A Minibinder Against a DUF192 Domain-Containing Protein

The surface this binder covers is mostly loop. It runs from a proline-rich stretch near the target's N-terminus, across a short helix, to loops that mix aromatic and charged side chains. The target is a DUF192 domain-containing protein from a Chloroflexaceae bacterium, and the binder is a largely helical chain of 89 residues. Every structure and effect described here is a computational prediction, judged at the interface and not measured.

Target sequence: MPVPSLRSSPVPTSVPTPTLAPTPAVPNVLPVIPITIGDHTLQAEVVSTFATRAQGLMYREELAADQGMLFVFADDQLRNFWMRNTRIPLSIAYLDADQRIINILDMEPFDESLYPSAAPARYALEVNQGWFAERGIVAGDLVELILPDDLVIE

Starting binder: DYDEIIRELKGRLSYRELDQLYNLIIGFQYKAEDKVIENGNDEELRKYYEEKLEELLEIVASGDVEAAMEFAKKILPDSFPDEYPISIQ

This is the structural model for those sequences.
């Protein structure tokens, strides 16, 4: 005799039971672009989707001296960044849609306080803490960047 | 995972609403885990919040932004103030 069939429902269209520890969204490779500010150049990994932006530089052990991460948004909004799960001391520059620096903040490892943009931002650029100050880079400076043609922006 | 939920809502919600929902999901996960850790990694509490996250995801999948925000505030009121920031990265 087959096992008696209890009342079974098809798997509902609802989402599966999640865990509290989010799975990091990790494309195997992020695009990398050069970014130039005055006479200074860095190489930035680009995060442009909800999942890649949410992870950011979390869990990274280090960021090389002239490396950074460019956050690309689909719209201009006041932004709030935090340093949850982020051990690298960082500075962030918020950029408006014209790629001009709005404000720069130093952010402390693991600090879950919100670090706000001073005005609606289209981009954010994270670098090792002090990188901007050491180069005399300030609010109003132009950040020259060209996004890859095939970048998905969400 | 959450990409699929949000992707199904594209065309129905504005970008701002999609961003709010994604950040709400992520924030809820982290803040719920914080509560579990603060309570000695209580496994029963972890299962409770995992069930609540599942309920939140069902509300998000329906596209009801206000209901999703109210649900998160109800479950984790200290973590979600009345004006939840739109963009936390």
């Amino acid at each position: 005799m087959p096992v008696p069939s209890l009342r079974s429902s098809p798997v509902p269209t609802s989402v599966p039971t999640p865990t509290l520890a989010p799975t990091p969204a990790v494309p195997n490779v992020l695009p990398v672009i050069p970014i130039t500010i005055g006479d200074h150049t860095l190489q930035a990994e680009v995060v442009s989707t909800f999942a890649t932006r949410a992870q950011g530089l979390m869990y990274r052990e280090e960021l090389a001296a002239d490396q950074g991460m460019l956050f690309v948004f689909a719209d201009d909004q006041l932004r709030n960044f935090w340093m949850r799960n982020t051990r690298i001391p960082l500075s962030i520059a918020y950029l408006d849609a014209d790629q001009r620096i709005i404000n720069i903040l130093d952010m402390e490892p693991f600090d879950e306080s919100l670090y706000p943009s001073a005005a609606p931002a289209r981009y954010a650029l994270e670098v090792n803490q002090g990188w901007f100050a050491e180069r005399g880079i300030v609010a109003g400076d132009l950040v020259e960047l060209i996004l890859p043609d095939d970048l998905v922006i969400e | 995972d959450y990409d699929e939920i949000i992707r199904e809502l594209k065309g129905r919600l504005s970008y701002r609403e999609l961003d709010q929902l994604y950040n709400l999901i992520i924030g809820f996960q982290y803040k719920a885990e914080d509560k579990v850790i603060e309570n000695g990694n209580d496994e029963e509490l972890r299962k409770y919040y995992e069930e609540k996250l599942e309920e939140l995801l069902e509300i998000v999948a329906s596209g009801d932004v206000e209901a999703a925000m109210e649900f998160a505030k109800k479950i984790l009121p200290d973590s979600f103030p009345d004006e939840y920031p739109i963009s936390i990265q």

Each step edits the incumbent, meaning the best design so far, and is compared with it.

Step 1 is K10A/Y30F. The binder's K10, in a loop, only grazes target E154, while its Y30, on helix 2, rests against target P22, M58, W82 and R84. The pair is predicted to destabilize the complex severely. No reliable binding pose emerges, so there are no new contacts to read. Phenylalanine keeps the ring but lacks the hydroxyl, which may matter here, although the lost lysine could also be responsible.

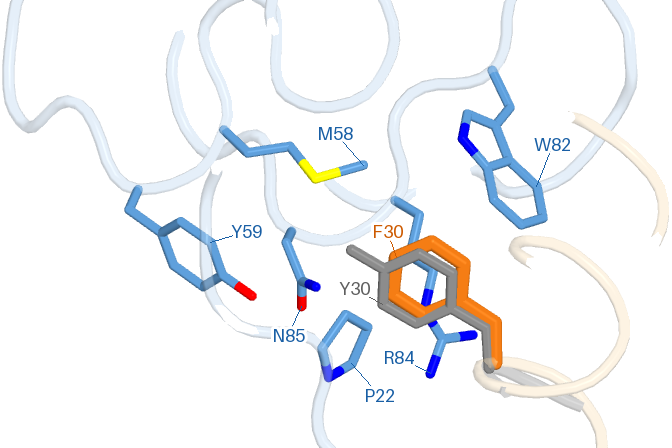
Y30F overlaid on the earlier pose near target P22, M58, W82 and R84, with the old side chain gray, the new one orange and target residues blue. Each close-up shows one of several predicted models, with close polar atoms joined by dashes; the text goes by what most predictions agree on, which may be fewer bonds.

Step 2 makes R46E/Q89S. Binder R46, on helix 3, brushes target L20. The terminal Q89 lies against target F73 and F81 and forms backbone hydrogen bonds with N80 and W82. Predicted stability is essentially unchanged, and the incumbent stays. Glutamate still brushes L20 and serine keeps the glutamine's contacts, though binder Y30 loses touch with M58. The tail probably holds mainly through its backbone, which serine supplies equally well.

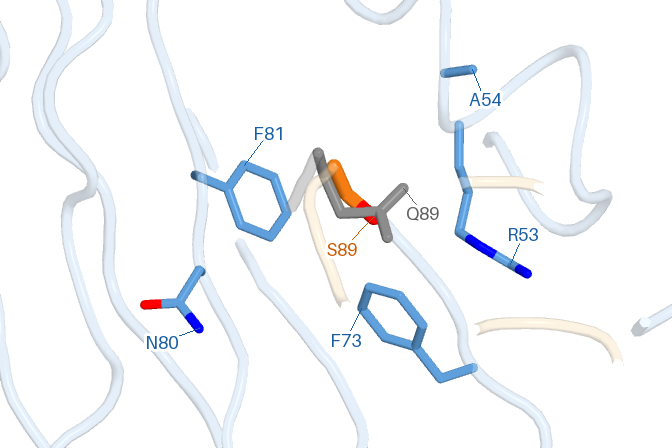
Q89S with target F73, N80 and F81.

In step 3, Y30M/E58F replaces the tyrosine beside target M58, W82 and R84, along with a helix 3 glutamate that skims V15. A large destabilization is predicted, and the binder cannot be placed with confidence. Flexible methionine may be a poor substitute for a flat ring, but its effect cannot be separated from that of the new phenylalanine.

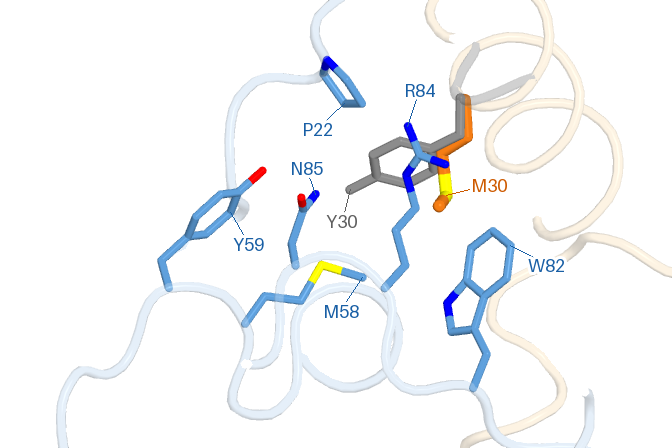
Y30M overlaid on the earlier pose, with target M58, W82 and R84.

Step 4, E33V/D34Y, changes neighbors on helix 2. Binder E33 leans on target L20, and D34 forms a salt bridge with target R84 while sitting near the like-charged E112. These edits are predicted to destabilize the complex greatly, leaving no dependable pose. Tyrosine cannot replace the salt bridge and branched valine suits helices poorly, so either could contribute.

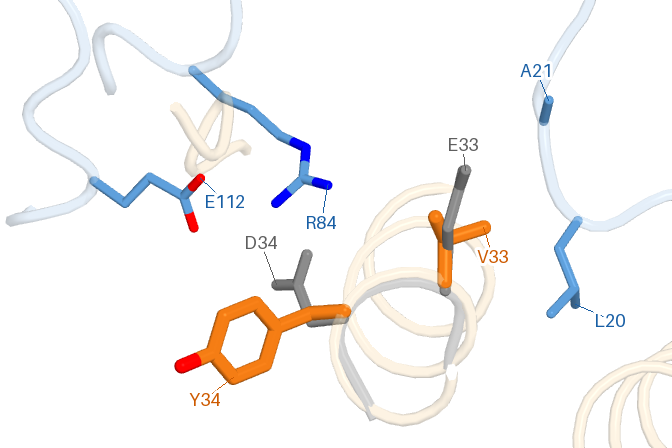
E33V/D34Y overlaid on the earlier pose, with target L20, R84 and E112.

Step 5 introduces L18R/S87N. Binder L18, on helix 2, just reaches target F50, and S87, in the tail, makes a backbone hydrogen bond with target N80. The pair is predicted to stabilize the complex and becomes the incumbent. Arginine now lies against F50, while asparagine hydrogen-bonds to Q77 and the backbone of L78 in place of the old bond. Both longer side chains plausibly gain from their reach, and neither can take sole credit.

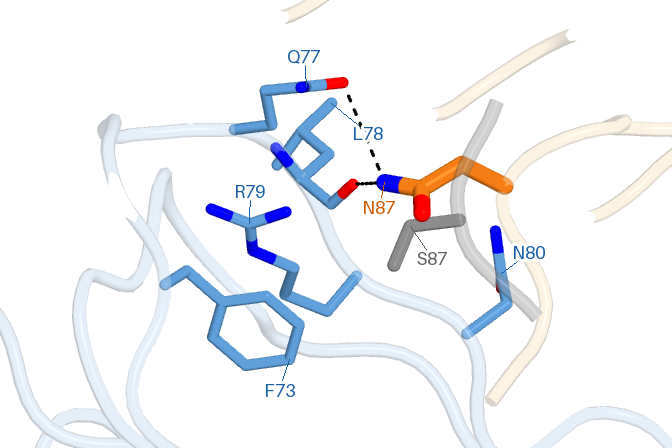
S87N with target Q77, L78 and N80.

Step 6 is Y22M/E54A. Binder Y22, on helix 2, covers target F50 and A51, and E54, on helix 3, meets P18. The prediction is a sharp destabilization. Methionine retains F50 but not A51, alanine still meets P18, and binder L57 loses V15. The tyrosine ring may cover the target's helix more fully, though shortening E54 could also be costly.

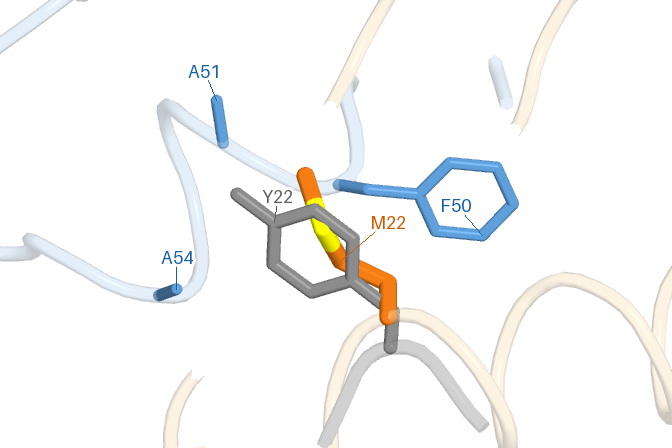
Y22M with target F50, A51 and A54.

Step 7, Y22K/L53M, alters the same tyrosine over target F50 and A51, plus a helix 3 leucine that contacts P18. The complex is predicted to be far less stable, with no trustworthy pose. Lysine, like methionine, offers no ring to F50, which fits an aromatic preference, but again a second edit clouds the inference.

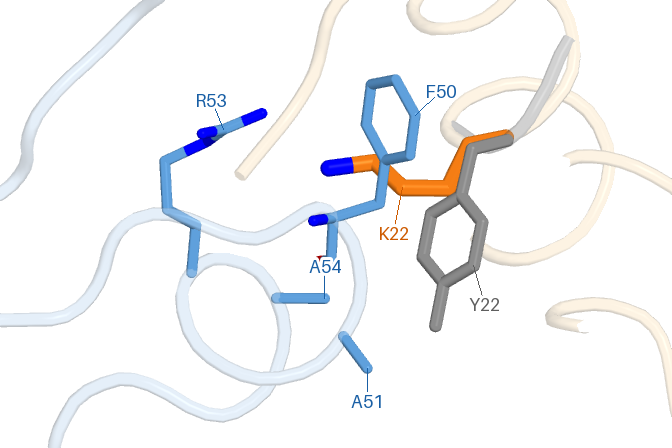
Y22K overlaid on the earlier pose, with target F50, A51 and R53.

Step 8 tries D34E/L57P. Binder D34 pairs with target R84, and L57, on helix 3, lies along V15, P16 and P18. Together the edits are predicted to destabilize the complex heavily, and the binding pose is uncertain. Proline lacks the backbone hydrogen that a helix needs, and the longer glutamate may misplace the charge meant for R84.

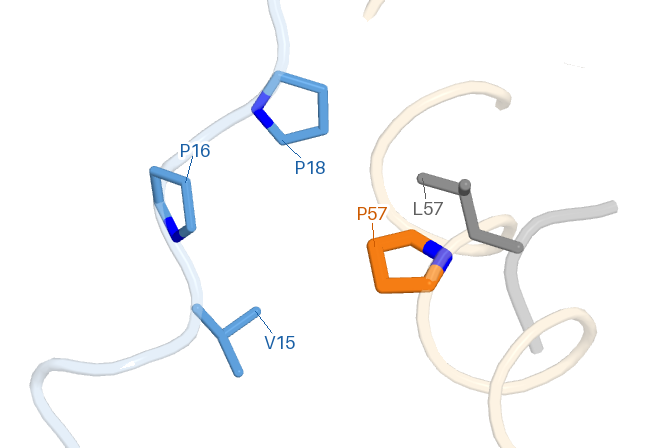
L57P with target V15, P16 and P18.

Step 9 brings R16S/Y30D, both on helix 2. Binder R16 touches and hydrogen-bonds to target Q77. Y30 contacts M58, W82 and R84, and its backbone hydrogen-bonds to R84. The edits are predicted to destabilize the complex. Serine keeps only the hydrogen bond to Q77. Aspartate gains a salt bridge with R84 but gives up M58, W82 and the backbone bond, while binder D19 gains a bridge to R53. The new charge pairs apparently fail to repay the lost packing.

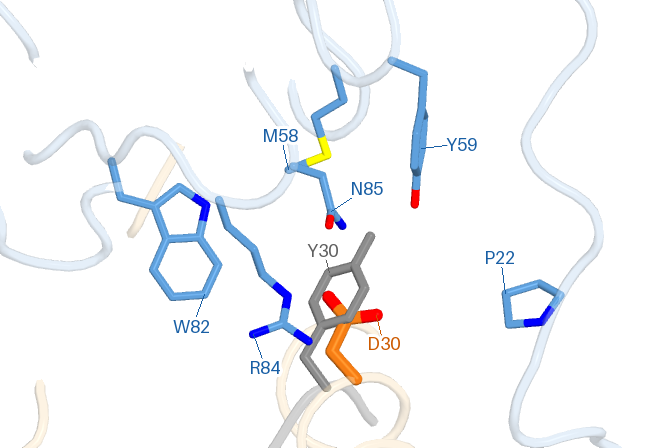
Y30D with target M58, W82 and R84.

Step 10 is D1S/E4R, at the binder's N-terminus. D1 grazes target P16, and E4 has no lasting partner. The predicted effect is neutral, so neither edit is kept. Neither new residue holds a target contact, which suggests that both positions are peripheral.

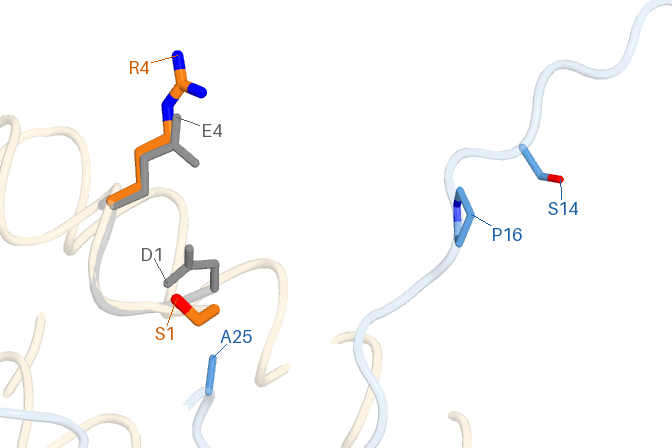
D1S/E4R with target S14, P16 and A25.

Step 11 makes the single edit D3E on helix 1, where the aspartate sits near the like-charged target E154. Predicted stability stays about level, and the edit is dropped. Glutamate reaches target A51 and hydrogen-bonds to its backbone, but remains near E154. Binder Y30 loses its backbone bond to R84 and L57 loses V15, so gains and losses may cancel.

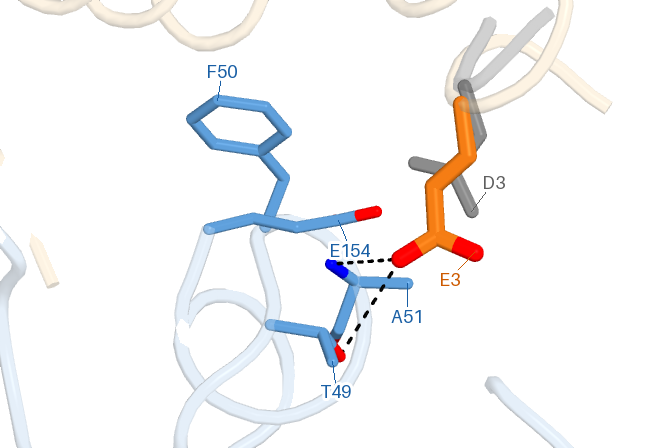
D3E with target A51 and E154.

Step 12, R46K, swaps the binder arginine that brushes target L20. The complex is predicted to be about as stable as before, and the incumbent stands. Lysine makes the same glancing contact. Since glutamate was also tolerated, charge seems unimportant here.

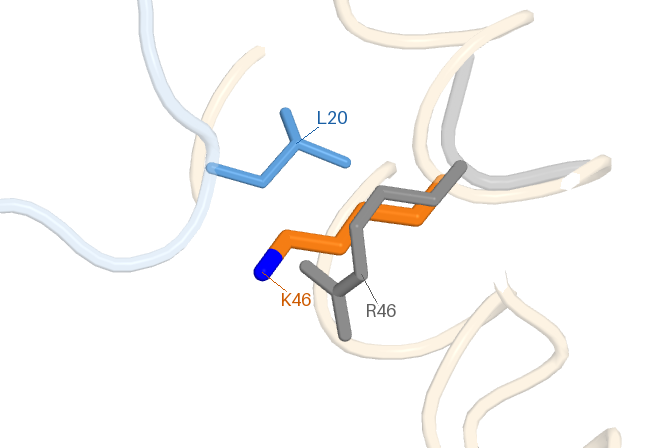
R46K with target L20.

Step 13 combines R7K/R46Y. Binder R7, on helix 1, only skims target E154, as R46 does L20. This pair is predicted to destabilize the complex. Lysine has no stable contact, tyrosine presses against L20, and binder E33 gains a salt bridge with R84 while E50 loses T19. The ring may crowd this loop, but the contacts give no clear explanation.

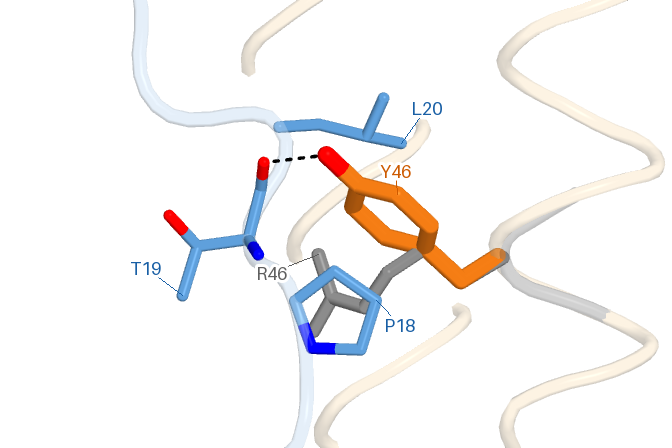
R46Y with target P18, T19 and L20, the old binder overlaid on the new pose.

Step 14 is G27V, at a helix 2 glycine with no persistent target contact. On its own, this edit is predicted to stabilize the complex, and it is carried forward. Valine lightly touches target W82. That contact is too faint to explain much, and replacing a flexible glycine may also steady the helix that carries Y30.

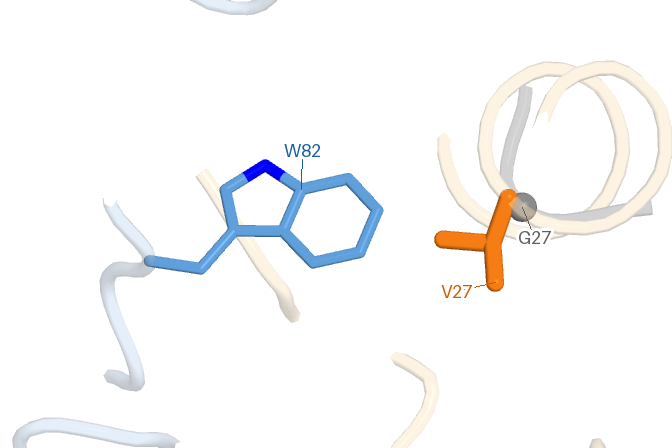
G27V with target W82.

Step 15 applies D19Q/I86Y. Binder D19, on helix 2, contacts target F50 and forms a salt bridge with R79, while I86, in the tail, has no regular target partner. A more stable complex is predicted, giving a new incumbent. Glutamine keeps F50 and trades the salt bridge for a hydrogen bond to Q77, and tyrosine still holds no target contact. Elsewhere, binder E50 loses a hydrogen bond to the L20 backbone and K31 approaches the like-charged R84. A neutral amide may sit better beside F50, but an indirect effect of the tyrosine remains possible.

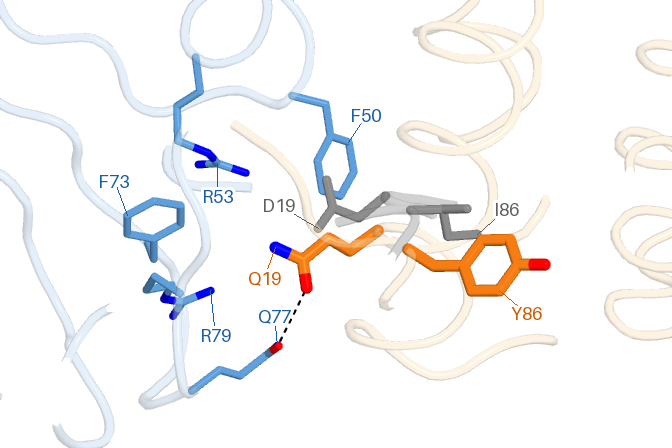
D19Q/I86Y with target F50, Q77 and R79.

Step 16 is E33L/D34E, changing the binder glutamate against target L20 and the aspartate paired with R84. The edits are predicted to destabilize the complex strongly. Leucine still meets L20, but the new glutamate loses the salt bridge while staying near E112. Aspartate's shorter length probably matters, although the loss of E33 may contribute too.

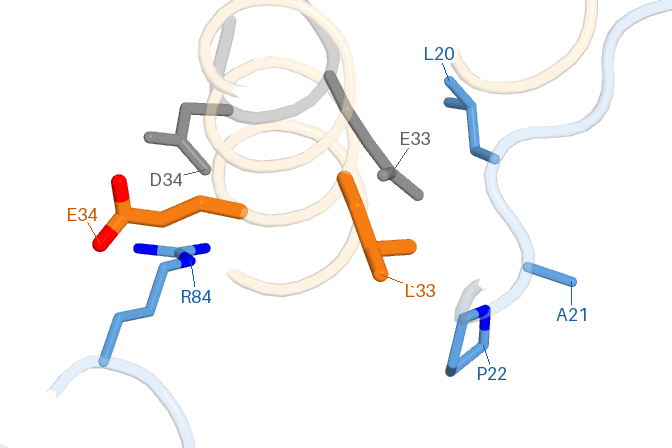
E33L/D34E with target L20, A21 and R84.

The best design is the incumbent from step 15, carrying L18R/D19Q/G27V/I86Y/S87N. Its modelled interface is confident, and its complex is predicted to be much more stable than the starting one.

Final binder: DYDEIIRELKGRLSYRERQQLYNLIIVFQYKAEDKVIENGNDEELRKYYEEKLEELLEIVASGDVEAAMEFAKKILPDSFPDEYPYNIQ

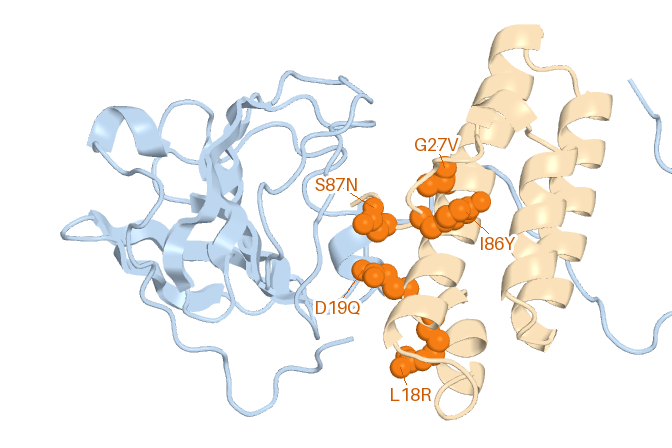
The whole final complex, with the target pale blue, the binder pale orange and the side chains that differ from the start as orange spheres.

The predictions favor a binder anchored by helix 2, with tyrosine at 22 over target F50 and A51, tyrosine at 30 against M58, W82 and R84, and a short acid at 34 paired with R84. They also favor valine over glycine at 27 and, within paired edits, arginine at 18 beside F50 and amides at 19 and 87 for the target's Q77 to N80 loop. Binder Y15 against F50, helix 3 along P18 to L20, and the tail's backbone bonds to N80 and W82 complete the modelled interface. Binder positions 1, 3, 4 and 89 appear tolerant, as does charge at 46.

The predictions argue against replacing Y22, Y30, E33 or D34, putting proline in helix 3, or giving up aromatic packing for a salt bridge. These cautions all come from paired edits, so they mark sensitive regions more firmly than single residues.